# Side-chain choices in a minibinder against a coral EGF-like protein

This site poses a mixed chemical problem: an exposed strand edge offers backbone hydrogen bonds, with a phenylalanine-rich helix on one side and a largely polar helix on the other. The target is an EGF-like domain-containing protein from Scleractinia, and the binder has 63 residues. All structures and effects on binding come from computational prediction, not measurement.

Target sequence: MTFKLYCTIFASIFFFQFKEAIFTDYKSSVDVSNGILSFANLFSFPNYLLNATPFESLFVYGEQDCLQACTENPRCRSLNFKGSKVRGKFLCNLLDTDKFKSLKLFGATLDFHHFSVTAPCELNPCENGGTCHPVEIVYDFKCACPPGFFGKQCEKSAKSCAELLEAGFTDNGVYKVFFNNSQVFDVYCDQSSRGGGWTMVFKVVSGVSANGKSSSQLWSSPETINENRSEALNIDSSFREHYKNRFVPNWHLAKPKEVQIALYRRNGSETLYIVFDSTSSDNKNWFSKSRIVHSPWRDLESEHQNYFSIEGCCSGRDFYISRNHGSCHDAGWLAITVSACGWEKRLPPFTVLYSNRTTYTSWNQFGNVGVADLFVVYIR

Starting binder: MEVEVLSKKFTKDERRVTLKYNGNTYYFSFKQDKGEITINAVFKLGKKEDVEKALEAFLKIIK

In silico complex, binder last:
Amino acid sequence: MTFKLYCTIFASIFFFQFKEAIFTDYKSSVDVSNGILSFANLFSFPNYLLNATPFESLFVYGEQDCLQACTENPRCRSLNFKGSKVRGKFLCNLLDTDKFKSLKLFGATLDFHHFSVTAPCELNPCENGGTCHPVEIVYDFKCACPPGFFGKQCEKSAKSCAELLEAGFTDNGVYKVFFNNSQVFDVYCDQSSRGGGWTMVFKVVSGVSANGKSSSQLWSSPETINENRSEALNIDSSFREHYKNRFVPNWHLAKPKEVQIALYRRNGSETLYIVFDSTSSDNKNWFSKSRIVHSPWRDLESEHQNYFSIEGCCSGRDFYISRNHGSCHDAGWLAITVSACGWEKRLPPFTVLYSNRTTYTSWNQFGNVGVADLFVVYIR
Amino acid sequence: MEVEVLSKKFTKDERRVTLKYNGNTYYFSFKQDKGEITINAVFKLGKKEDVEKALEAFLKIIK
């Protein structure tokens, strides 16, 4: 039987087996009728070398001979082919690793041509628990990343709700973020208000005592509050304890550009918000008149403030924005109360009060005084 | 046909063809040794249809 006649007889059998095999495996040798089918999907990297120790070195008459030697050897995952001859032949180095496993060894090298088997998902390219899917058309992979991770290989983590929003996580809720490039913890994200990207760092539940400590004492403490309690990571009013996470005492690591105070009713609806420019701030000086970006009150610029500070006055009126102070004829915009005056004593201590007007109000004018259920501080 | 034959080398026992099709290079060989057939193929995987066309062209060339 002539070789030409042999090719003619078995061409259709080989065509079918070849087609099936090459889309099941990236490198294989399979038995077919009266023969062996060997194939490899190798990517070419001209003028590159993978500087790993070869398991076999050959001298061959051409590049295709090196490719065929690798394809037929089940141990071979890549090769380096030297483009210039040595004594009439070309050096062919067969490797049992590839550029994807040994990337630090892969580099530009004139006169060497590297070929690697690509089995994108076989190499476990997705990090941090990501799921690898092959992309048939481009011979590449795609990672489906767990919450809090993103990037081509899930190699990126978010340090804030803003970074999560940028990565396409647009729902309000609980997410994992990294602290100090090593520690993972849960935060609540507001991804919808004022362009989203708001990380909750502090929540005061109105009228709730924390062992007699004021809200400014809670804020200033080096300790966190309910940081690991899933019940605290929301803006509903079901969990009646305060919240503070590690970003507050570690403000220099958070480096927020903006701070938002948002007040909420018991039903979770927002009553008002205030935004501050916190660029180059510490965890106290962000709360100042000069840093206001947005305020619900139109008169803060034109009116005098007797107090504008987290510590407030009187060992207890905290996050206090006061117009007048003294003799229980007090007036202002925002207060977390003590039980000093009648306008405070009508409600439990540590109640969150605000002017429900666009201007300051006398705290004795109860129709002008809003009572919030939650006082929440976000960073972005 | 858009298949470009870059090289072919036919010997007594081997038919070797390098093809270019739709921007991709395909290295095919068909060899026989003592009645045993070995088909070898090296390529960059692109569209499935393009690989099938290149393979079909190879098998026609070596007939």

Each design applies its swaps to the best design so far and is compared with it.

## The flanking helices

Design 1 is Arg16Ile + Tyr27Phe. On the binder's sheet, Arg16 forms a salt bridge with target Asp65, hydrogen-bonds to Gln68 and touches Gln64, while Tyr27 rests on target Gln64 and Leu67. Predicted affinity after these swaps is reduced. No reliable bound arrangement emerges, perhaps because both swaps remove polar groups facing a polar helix.

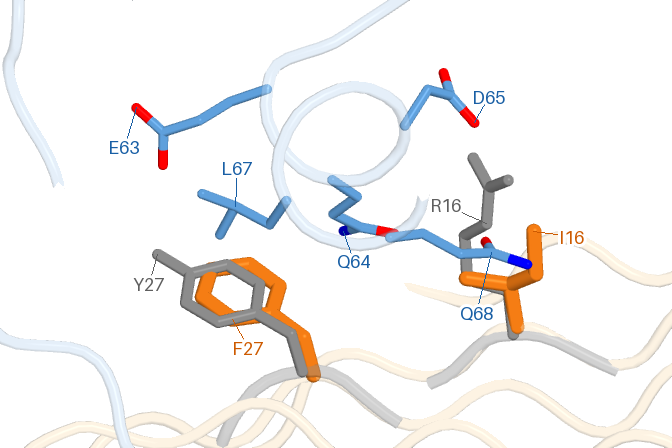
Arg16Ile + Tyr27Phe near target Glu63, Gln64, Asp65, Leu67 and Gln68, with old side chains gray, new ones orange and target residues blue. The close-ups each come from a single predicted structure, whose polar contacts are dashed; only those that persist from model to model count as bonds in the text.

Design 2 is Ser29His + Glu56Phe. Ser29, in the binder's third strand, hydrogen-bonds to target Gln68, and Glu56, in its helix, lies against target Phe15. The pair may render the binder less potent in the prediction. The model cannot place it with confidence, so either larger side chain could be responsible.

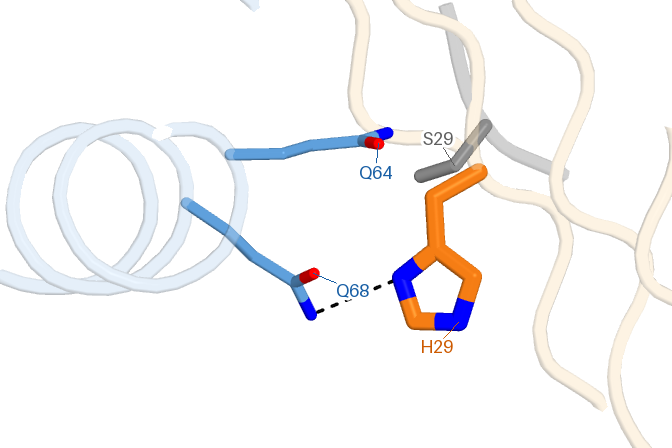
Ser29His beside target Gln64 and Gln68.

Design 3, Arg16Ile + Leu59Phe, again removes the arginine that pairs with target Asp65 and enlarges a helix residue touching target Phe15. This binder is expected to bind more loosely. Its placement is also uncertain. The swap shared with design 1 casts suspicion on losing Arg16, although that is never tested alone.

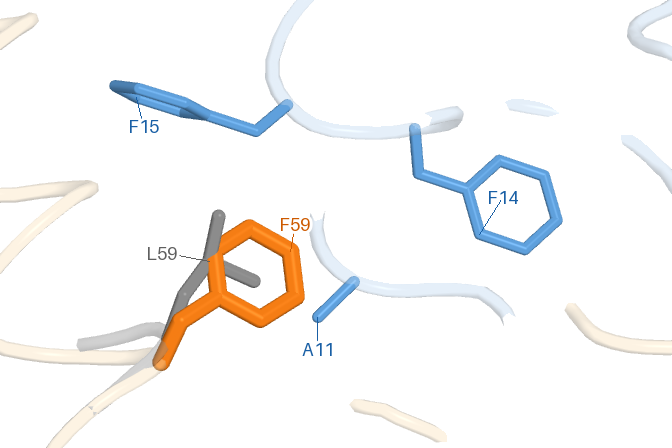
Leu59Phe beside target Ala11, Phe14 and Phe15.

## The paired strands and adjoining loop

Design 4 is Tyr27Lys + Ile37Thr. Tyr27 covers target Gln64 and Leu67; Ile37, in the binder's fourth strand, touches target Tyr6 and makes backbone hydrogen bonds with Asn34 and Ile36. The computed verdict is roughly neutral, and the starting binder stays. Lys27 forms a salt bridge with target Glu63, while Thr37 hydrogen-bonds to Tyr6 but loses the Asn34 bond. The new polar contacts may simply offset those surrendered.

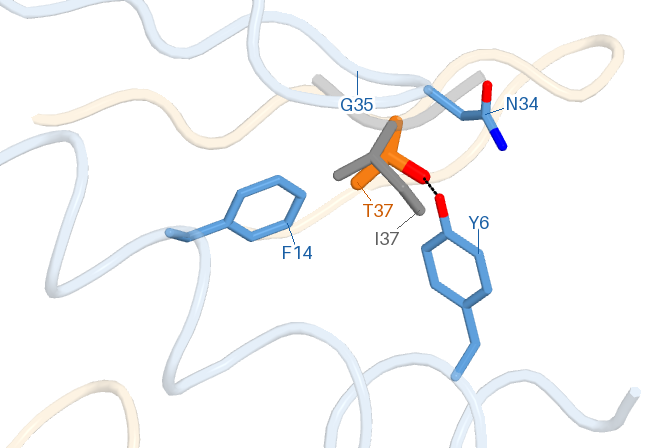
Ile37Thr among target Tyr6, Phe14, Asn34 and Gly35.

Design 5 is Gln32Asn + Ala41Ile. Gln32, in the third strand, touches target Phe3; Ala41, in the fourth, meets target Phe18 and pairs with the backbone of Ser38 and Ala40. Predicted affinity improves, making this the best design so far. Asn32 reaches target Tyr6 as well as Phe3, and Ile41 keeps alanine's partners. Isoleucine suits a strand and may fill the space beside Phe18 better, but the two contributions cannot be separated.

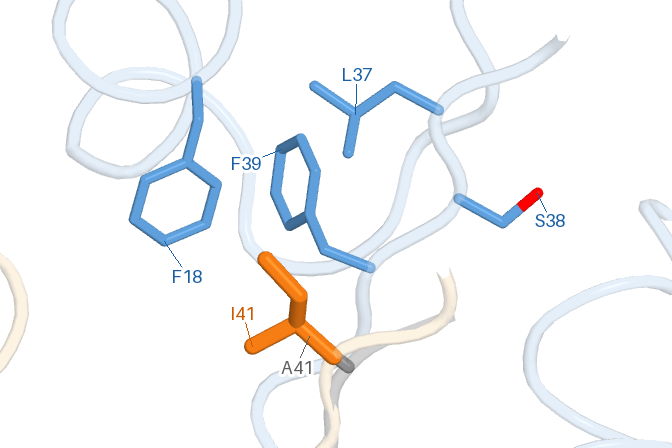
Ala41Ile beside target Phe18, Leu37, Ser38 and Phe39.

Design 6 is Leu45Tyr + Lys48Trp. The binder's loop residue Leu45 touches target Asn41, and Lys48, in its helix, touches target Phe23. The swaps may render the binder less potent, according to the model, and are dropped. Tyr45 meets target Phe43 and makes a backbone hydrogen bond to Asn41, while Trp48 shifts to Ile22. These contacts do not explain the loss, though two large rings may be awkward near the turn.

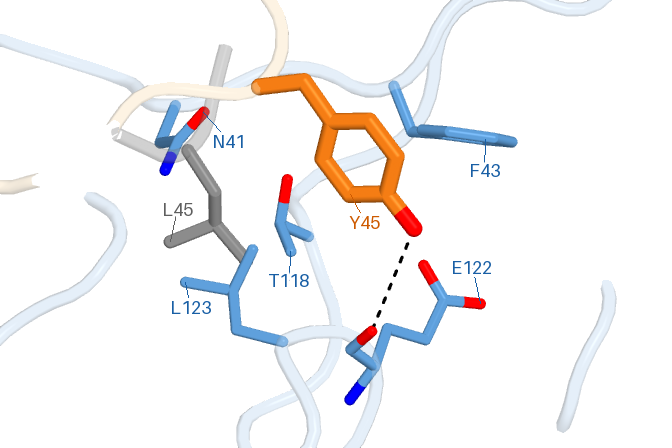
Leu45Tyr near target Asn41, Phe43, Thr118, Glu122 and Leu123.

## Polar side chains facing the helices

Design 7 is Asn40Lys + Glu52His. Asn40, in the binder's fourth strand, lies against target Gln68 and hydrogen-bonds to Glu72; Glu52, in its helix, touches target Lys19. The binder is predicted to hold the target more loosely. No dependable complex results. Lysine might complement Glu72 in charge, but it cannot reproduce asparagine's short reach, and His52 removes a negative charge beside Lys19.

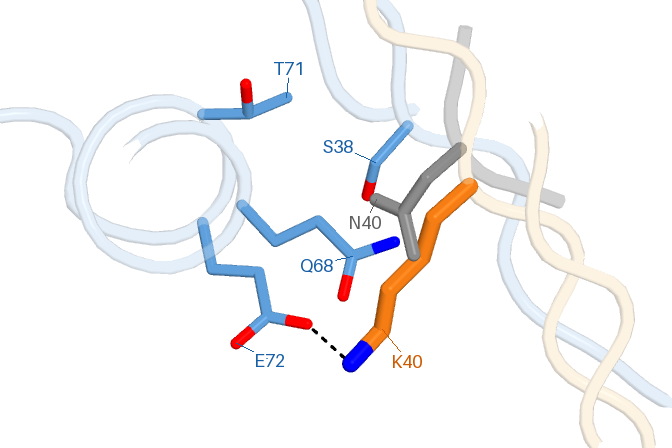
Asn40Lys near target Ser38, Gln68, Thr71 and Glu72.

Design 8, Glu52Arg + Leu59Arg, changes binder helix residues that touch target Lys19 and Ala11, respectively. The computed verdict is a probable loss, so design 5 stays. Arg52 finds no lasting partner, and Arg59 only grazes Ala11. Positive charge plausibly suits neither the neighborhood of a lysine nor a hydrophobic patch.

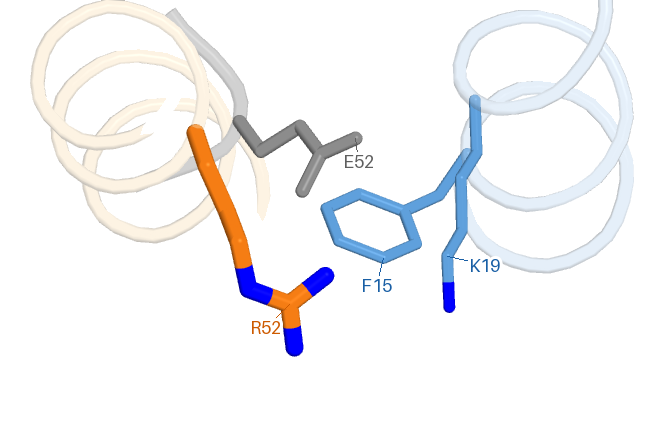
Glu52Arg near target Phe15 and Lys19.

## Along the fourth strand and its loop

Design 9 is Glu36Gln + Lys44Phe, at opposite ends of the binder's fourth strand. Glu36 only brushes target Ile36, and Lys44 makes similarly faint contact with target Asn41 and Leu42. Predicted affinity improves greatly, and this becomes the best design so far. Phe44 settles against target Leu42 and Phe115, while Gln36 grazes Asn34. Binder Asn40 also gains a hydrogen bond to the backbone of target Gln68, although Lys31 loses its salt bridge with Glu72. Covering a hydrophobic patch with the new ring is the likeliest explanation, but Gln36 may contribute.

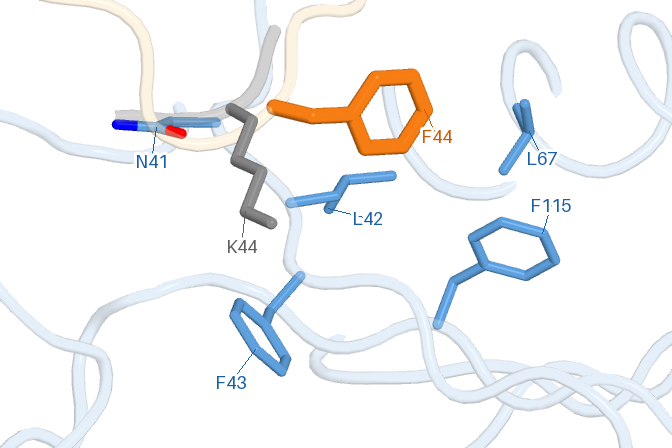
Lys44Phe among target Asn41, Leu42, Phe43, Leu67 and Phe115.

Design 10 is Ile39Ala + Asn40Phe, midway along that strand. Ile39 contacts target Phe14 and Leu37, while Asn40 touches target Thr71 and hydrogen-bonds to Glu72 and the Gln68 backbone. The pair may render the binder far less potent in the prediction and is discarded. Ala39 preserves the strand pairing but loses Leu37, and Phe40 lies on target Gln64 and Gln68 without either hydrogen bond. Both changes plausibly cost something.

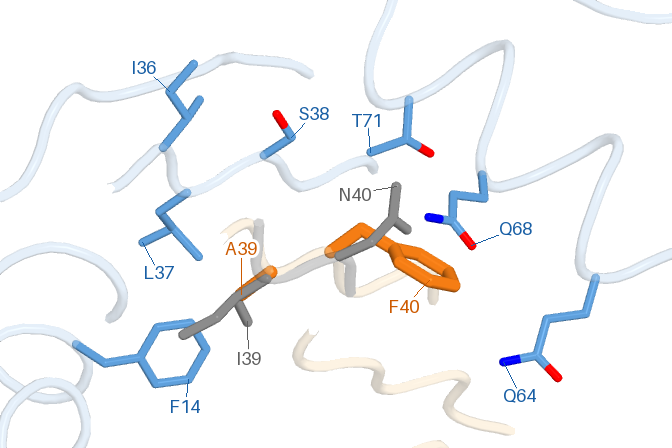
Ile39Ala + Asn40Phe near target Phe14, Ile36, Leu37, Ser38, Gln64, Gln68 and Thr71.

Design 11 is Leu45Gly + Gly46Ala, in the binder's loop. Leu45 now touches target Phe43 and Thr118 and makes a backbone hydrogen bond to Asn41, which Gly46 barely reaches. The binder is expected to bind more tightly and becomes the best design so far. Gly45 keeps the backbone bond, and Ala46 stays marginal. Elsewhere, binder Lys31 regains target Glu72, and binder Glu52 meets target Phe15. Moving the glycine may ease the turn; together with design 6, this suggests that backbone shape matters more here than bulk.

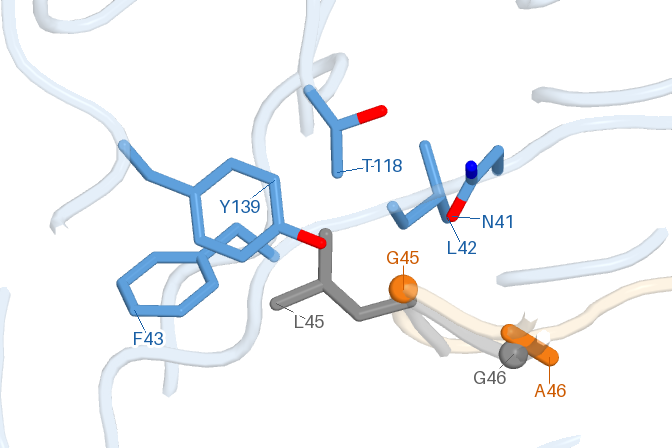
Leu45Gly + Gly46Ala near target Asn41, Leu42, Phe43, Thr118 and Tyr139.

## The face of the binder's sheet

Design 12 is Arg15Val + Ser29His. Arg15, in the binder's second strand, lies on target Phe3, and Ser29 now only skims target Gln68. The computed verdict is a loss, leaving design 11 in place. Val15 adds contact with target Cys7, and His29 hydrogen-bonds to Gln68. However, binder Arg16 trades its hydrogen bond to Gln68 for one to Gln64, and the Lys31 salt bridge disappears. Histidine, also present in design 2, may disturb this polar network.

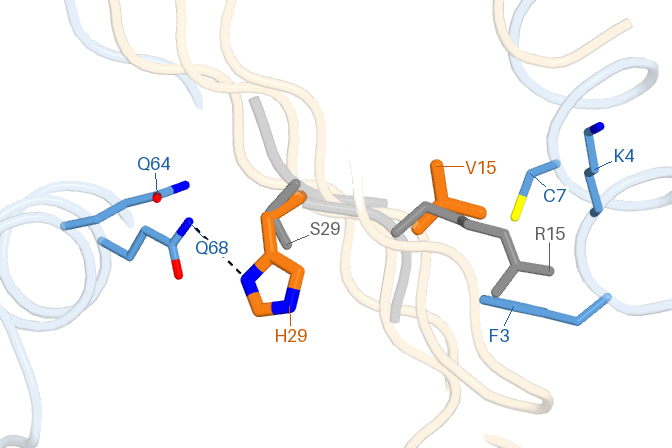
Arg15Val + Ser29His near target Phe3, Lys4, Cys7, Gln64 and Gln68.

Design 13 is Asn32Phe + Val42Tyr. Asn32 touches target Phe3 and Tyr6, and Val42, in the fourth strand, sits against target Leu42 and Leu67. Predicted affinity is sharply reduced, and neither swap is kept. Phe32 retains the same partners, while Tyr42 spreads along the polar helix and hydrogen-bonds to target Thr71. Binder Asn40 loses its bond to the Gln68 backbone, and Lys31 loses its salt bridge. The tyrosine may be crowding out better interactions, though Phe32 could share the blame.

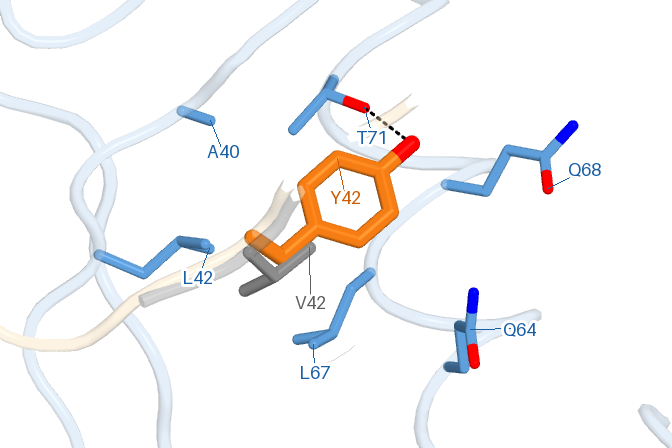
Val42Tyr among target Ala40, Leu42, Gln64, Leu67, Gln68 and Thr71.

## The complete interface

Design 11 is the best overall, with a confidently modelled interface and far better predicted binding than the start. It carries Gln32Asn + Glu36Gln + Ala41Ile + Lys44Phe + Leu45Gly + Gly46Ala.

Final binder: MEVEVLSKKFTKDERRVTLKYNGNTYYFSFKNDKGQITINIVFFGAKKEDVEKALEAFLKIIK

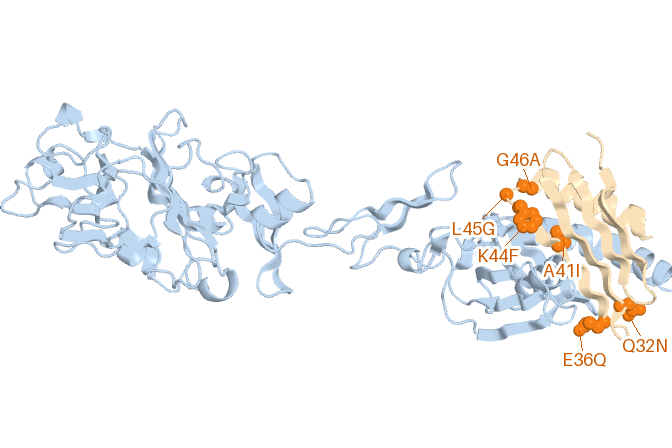
The final complex, with the target pale blue, the binder pale orange and side chains that differ from the start shown as orange spheres.

The predictions favor a binder strand, residues 37 to 43, paired with the target backbone from Asn34 to Leu42. Isoleucines at binder positions 39 and 41 cover target Phe14, Phe18 and Leu37, compact Val42 meets Leu67, and Phe44 covers Leu42 and Phe115, followed by a Gly45–Ala46 turn. The binder's helix lays Val51, Leu55 and Leu59 against the aromatic helix, with Glu52 beside target Lys19. Toward the polar helix, the predictions favor binder Arg16 for Asp65, Lys31 for Glu72, and Asn40 for Gln68 and Glu72.

Because swaps come in pairs, the cautions are inferences. The predictions disfavor replacing Arg16, Asn40 or Glu52, shrinking Ile39, and adding rings at binder positions 29, 42 or 45. Extra contacts appear to be a poor trade when they displace established hydrogen bonds and salt bridges.